# Designing a minibinder for a bacterial ABC transporter substrate-binding protein

Target, a bacterial ABC transporter substrate-binding protein: MILKAKEAGADVIVTLPNPPDGIAIVKQMKELAVNPKVLVTIRAADGPNWPQNLKLDGDFVLLMTGWSNDINLPGVKEMNAAHLARFNSPATPITGPAYNLLFVLADAIKRAKNLDRDGIRNALAEANMSDSLIGPVKFRPDGSSEVLTVVSQYQGGKTVSVWPPNTAATKVIYPAPAFADRK

Starting binder: MKNYSIVITFNDDSDDDEVIELIYQFIKELYYMYYFGYDEKDLIEILKRFEKNHNVKFSIYED

In silico complex, binder last:
Amino acid sequence: MILKAKEAGADVIVTLPNPPDGIAIVKQMKELAVNPKVLVTIRAADGPNWPQNLKLDGDFVLLMTGWSNDINLPGVKEMNAAHLARFNSPATPITGPAYNLLFVLADAIKRAKNLDRDGIRNALAEANMSDSLIGPVKFRPDGSSEVLTVVSQYQGGKTVSVWPPNTAATKVIYPAPAFADRK
Amino acid sequence: MKNYSIVITFNDDSDDDEVIELIYQFIKELYYMYYFGYDEKDLIEILKRFEKNHNVKFSIYED
Repeated sequence: MILKAKEAGADVIVTLPNPPDGIAIVKQMKELAVNPKVLVTIRAADGPNWPQNLKLDGDFVLLMTGWSNDINLPGVKEMNAAHLARFNSPATPITGPAYNLLFVLADAIKRAKNLDRDGIRNALAEANMSDSLIGPVKFRPDGSSEVLTVVSQYQGGKTVSVWPPNTAATKVIYPAPAFADRK
Repeated sequence: MKNYSIVITFNDDSDDDEVIELIYQFIKELYYMYYFGYDEKDLIEILKRFEKNHNVKFSIYED
């Protein structure tokens, strides 16, 4: 597979989904001198094992993080500070949406005609928040909503948000430096 | 578990931001597919649609 990608002149390689051996793929790419402009992993690079095992070789990889604590949205900096003060640790990709649920619930309670289960449920269904830790919140009739999706890139062994530009904290590094050029 | 690798080749005159935006749109589709599971047929349909709508070539490899 990797040699075929090299022969094809690959610009971008995407590994799918949650590949159990993403670390092995990167090691093989380095060994074979395969240097795409972009490597994307779906779920393979989500944890600390990625930078621990790959160090510089794991840098510049793009991954889907959903929410990130570095995004440029109202309330994110304040929530990060509160989280750090309370738990002595940084907010994670789960923290933002989870904390935002409390704001969505509080908004519904404030608007609810009755504070029983049905009153709050009906108010939740009518949520129409223009700003939140995850962007606008408005539910469809089936209870679903549009979900903020952020792409992050490993830079210096840490993920930073790089796309879309209107929300991301940092510019994407493109093309990725060849493995041999990383220090 | 089935692993796939997708190789994307752009024309030489593609702008950097256009490349990243296409990658973004593409992986958003894959993210939704991941949530429900997928087979190779579903993946190939996504690839064909992106090739039809964009000036790119996709190749898929099973690991």

All structures and outcomes here are computational predictions, not measurements.

## The helix and neighbouring loop

Problem: Will V19I, in the binder's helix, let it engage the target more strongly?

Solution: No, predicted binding is about as strong, so the starting design remains the baseline. Ile19 rests against target Tyr174 as valine does, and its extra carbon finds no new partner.

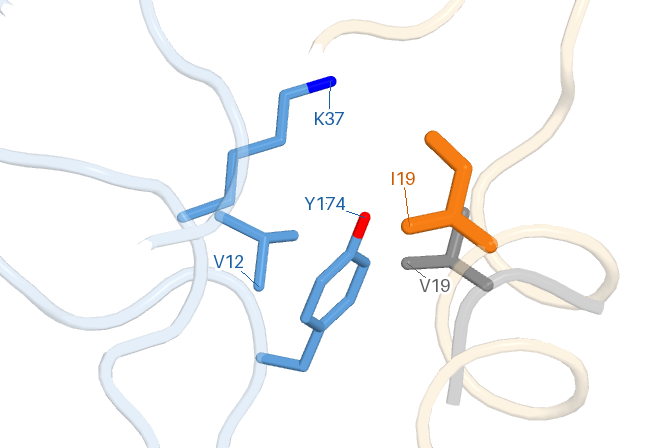
V19I is shown with the old side chain gray, the new one orange, and target Val12, Lys37 and Tyr174 blue. The close-ups each come from a single predicted structure, whose polar contacts are dashed; the text counts only contacts that most of the models share.

Problem: Rank S5W in the first strand, plus D17L and I27R in the helix, against the baseline: which binds more strongly?

Solution: The baseline is predicted to, and stays. Trp5 reaches more target residues and Leu17 still meets target Trp163, but Arg27 loses isoleucine's contacts with target Val40 and Ile42. A charge in this hydrophobic patch is a plausible cause, though it is not isolated.

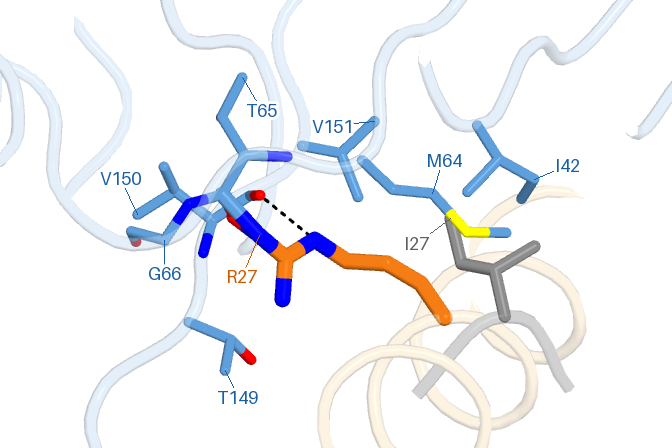
I27R is shown with target Ile42, Met64, Thr149 and Val151.

Problem: What does the helix substitution Y34A do to affinity?

Solution: It leaves predicted affinity alone and is not kept. Tyrosine lies against target Arg43, whereas alanine meets target Ile42, suggesting that the ring is dispensable.

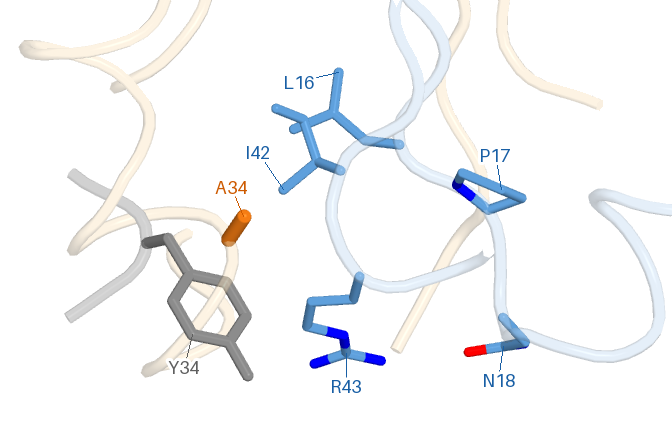
Y34A is shown with target Leu16, Ile42 and Arg43.

Problem: Does the loop substitution Y38Q leave the target bound more firmly?

Solution: No, just as firmly in the model, and the baseline stands. Tyr38 only grazes target Leu16, so little seems lost when glutamine makes no lasting contact.

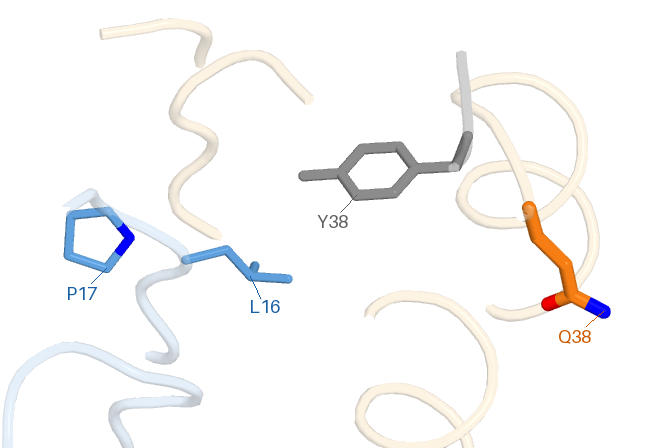
Y38Q is shown with target Leu16 and Pro17.

Problem: Will Y34W and Y38P together let the binder engage more strongly?

Solution: No, modelled binding is similar, and neither is kept. Trp34 trades target Arg43 for Leu16 and Ile42, while Pro38 has no stable partner. Both positions appear tolerant of very different side chains.

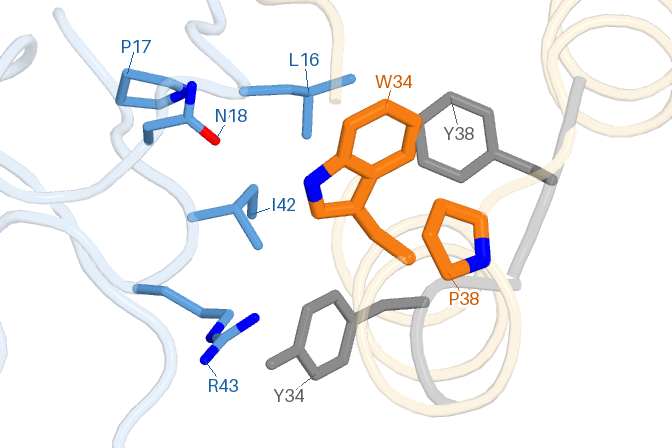
Y34W and Y38P are shown with target Leu16, Ile42 and Arg43.

Problem: Which binds more strongly, the helix variant L30E or the baseline?

Solution: The baseline, by prediction, so leucine stays. Leu30 brushes target Val14 and Leu16. Glutamate holds neither, and binder Phe26 also loses target Val14. This nonpolar surface probably accommodates a carboxylate poorly.

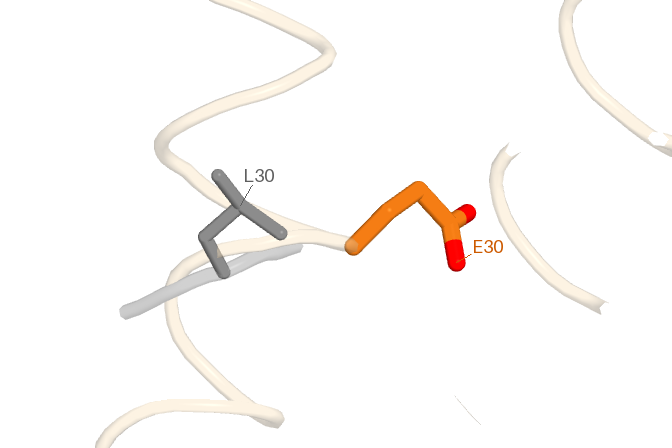
L30E is shown with the old binder overlaid on the new pose and no target residue near enough to draw.

## The strand pairing and its surroundings

Problem: What do I6T in the strand, F10M in the following loop and D16K in the helix do to affinity?

Solution: Computed affinity hardly changes, and none is kept. The strand pairing slides by two residues: Thr6 makes its backbone hydrogen bond with target Leu16 instead of Val14, which binder Ile8 takes over. Met10 pairs with target Asp11 and Val12, and Lys16 still touches target Tyr174. The new backbone bonds may replace those lost.

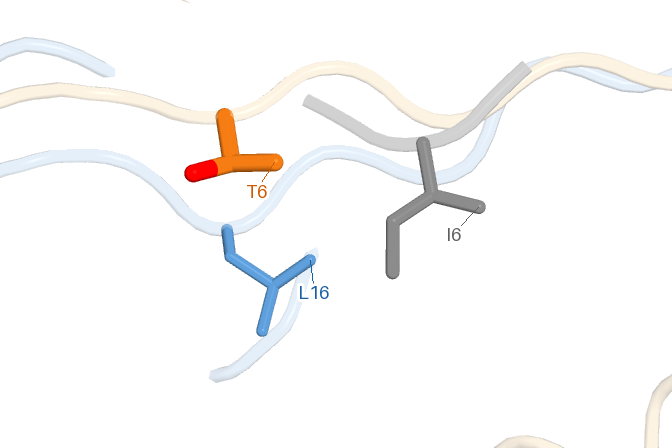
I6T is shown with target Leu16, with the old binder overlaid on the new pose.

Problem: Does Y4F in the strand, with F26I and L30K in the helix, leave the target bound more firmly?

Solution: No, less firmly in the prediction, so the baseline holds. Phe4 loses the backbone bond to target Leu16, and Ile26 gives up the ring's contact with target Val14. Lys30 reaches target Leu16 but, like glutamate earlier, brings charge to a nonpolar surface. Any of these could contribute.

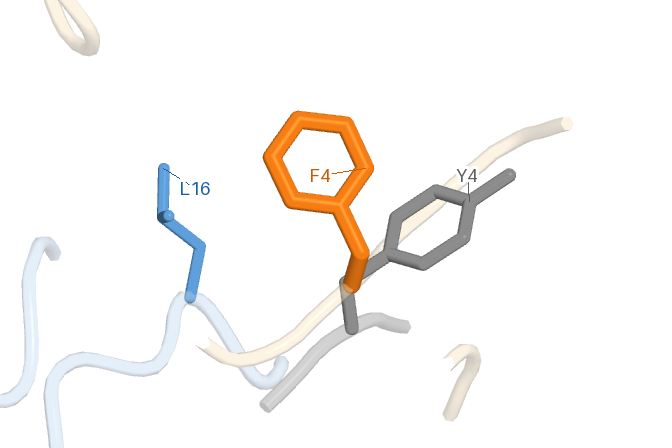
Y4F is shown with target Leu16.

Problem: Will M1K, at the binder's N-terminus, strengthen engagement?

Solution: No, expected binding is about the same, and methionine stays. Neither residue settles against the target in this comparison.

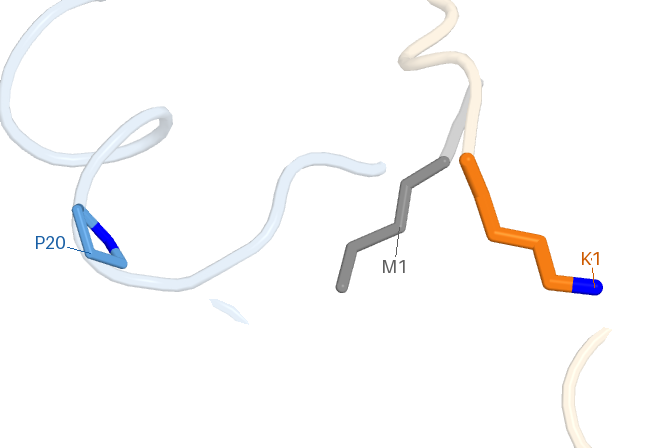
M1K is shown with target Pro20.

Problem: Rank the strand substitution S5I against the baseline: which binds more strongly?

Solution: The variant is predicted to be stronger and becomes the baseline. Serine touches only target Met1, while isoleucine also reaches target Ile2. Its branched, nonpolar side chain probably suits both the strand and these hydrophobic neighbours. Nearby, binder Met1 and Asn3 gain hydrogen bonds to target Asn18.

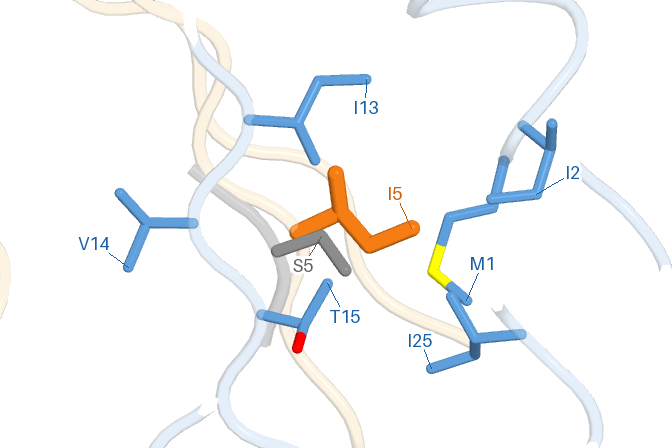
S5I is shown with target Met1, Ile2, Ile13 and Ile25.

Problem: What do the loop substitutions N3W and D63F, with I8N in the strand, do to affinity?

Solution: They reduce predicted affinity and are dropped. Trp3 exchanges hydrogen bonds to target Asn18 and Asp21 for a backbone bond to target Leu16. Asn8 loses both packing and backbone pairing with target Val12. Phe63 reaches beyond target Met1 to Ile2 and Ile25, apparently without making up the losses.

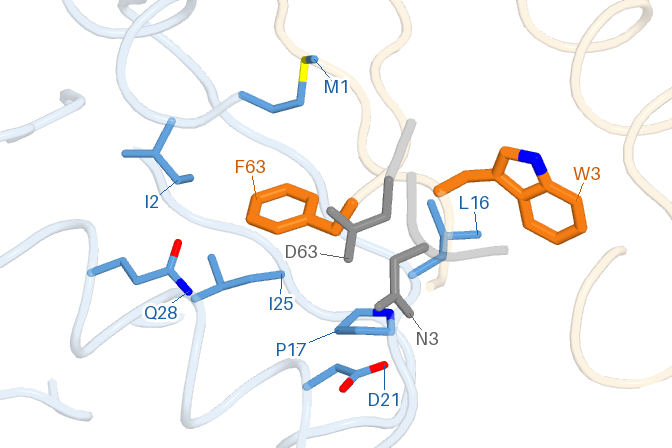
N3W and D63F are shown with target Met1, Ile2, Leu16, Asp21 and Ile25.

## The helix face and adjoining strand

Problem: Do I8V in the strand and I27M in the helix leave the target bound more firmly?

Solution: Yes, more firmly in the model, and both enter the baseline. Val8 retains target Val12, though it loses the backbone bond to target Asp11. Met27 keeps isoleucine's contacts with target Val40, Leu62, Met64 and Val151 and adds Ile42 and Leu63. Flexible methionine may fill this hydrophobic patch better, but neither substitution is tested alone.

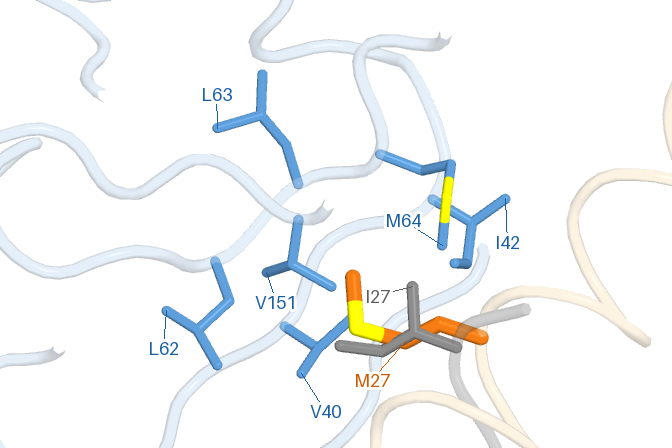
I27M is shown with target Val40, Ile42, Leu62, Leu63, Met64 and Val151.

Problem: Will D16E, D17E and F26L, all in the helix, let the binder engage more strongly?

Solution: Yes, predicted binding is stronger, and all three are carried forward. Glu16 and Glu17 meet target Tyr174 and Trp163 respectively, as the aspartates do, while Leu26 only skims target Val14, where phenylalanine packs. Binder Ile6 gains packing against target Val14 and Leu16, and binder Val19 against target Tyr174. The substituted residues' own contacts do not explain the gain, which may come from neighbours settling closer.

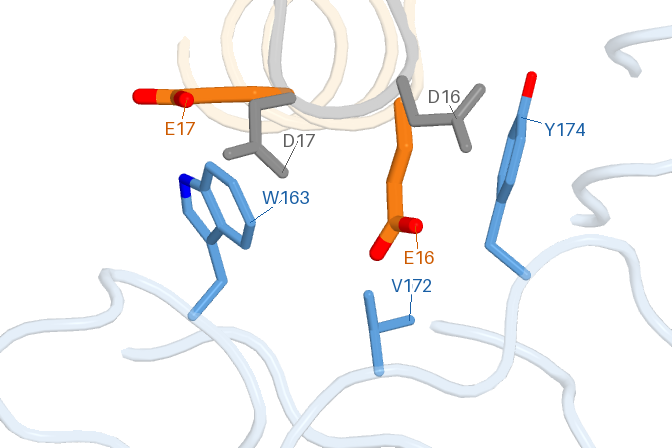
D16E and D17E are shown with target Trp163, Val172 and Tyr174.

Problem: Which binds more strongly, the baseline or a variant with I6T in the strand and Y38F in the loop?

Solution: The baseline is computed to be stronger and stays. Thr6 remains paired with target Val14 but loses target Leu16, as does binder Leu30, while Phe38 picks it up. Threonine's smaller hydrophobic surface may be responsible. In the earlier, neutral variant containing I6T, the shifted strand preserves that contact.

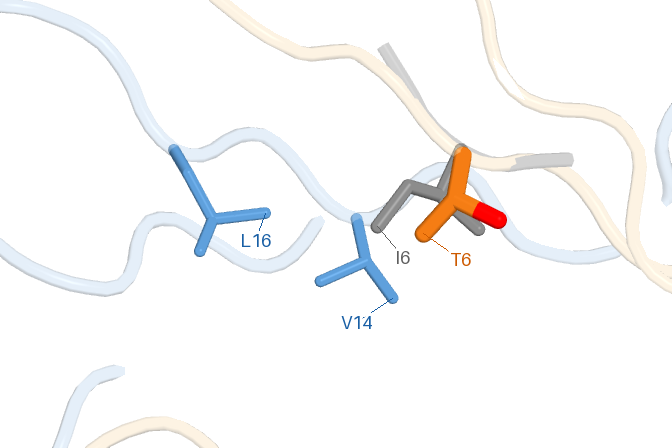
I6T is shown with target Val14 and Leu16.

Problem: What do T9K in the strand, I20L in the helix and Y38F in the loop do to affinity?

Solution: They leave predicted affinity about the same and are not kept. Unlike threonine, Lys9 hydrogen-bonds to the backbone of target Ala8. Leu20 keeps target Trp163 but swaps Tyr174 for Val172, and Phe38 finds no lasting partner. Binder Leu30 again loses target Leu16, so gains and losses may cancel.

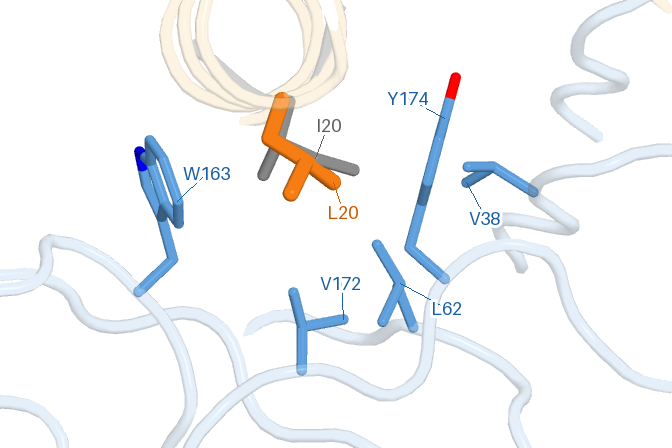
I20L is shown with target Trp163, Val172 and Tyr174.

## The whole interface

The best design carries S5I, I8V, D16E, D17E, F26L and I27M, and is predicted to bind far better than the start, with a confidently modelled interface.

Its sequence: MKNYIIVVTFNDDSDEEEVIELIYQLMKELYYMYYFGYDEKDLIEILKRFEKNHNVKFSIYED

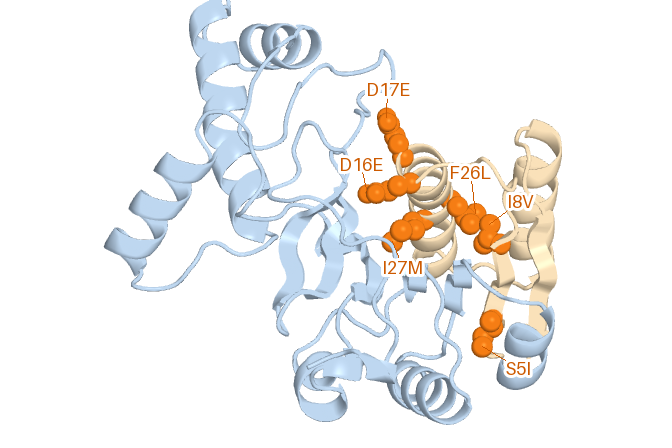
The final complex shows the target in pale blue and the binder in pale orange, with side chains that differ from the start as orange spheres.

The predictions favor a binder strand whose positions 4, 6 and 8 pair with the backbone of target Leu16, Val14 and Val12. They suggest branched hydrophobic side chains at binder positions 5, 6 and 8, and a hydrogen-bonding residue such as asparagine at 3, facing target Asn18 and Asp21.

On the helix, they favor a flexible nonpolar residue at 27, beside Tyr24, whose ring meets target Val151 and Trp163. Hydrophobic residues at 19 and 20 cover target Tyr174 and Trp163. Glutamates at 16 and 17 and leucine at 26 are supported only as a set, while positions 1, 34 and 38 appear tolerant.

The predictions argue against charge at binder position 30 and probably 27, and against combinations that sacrifice strand pairing or packing, even when a bulky residue adds contacts elsewhere.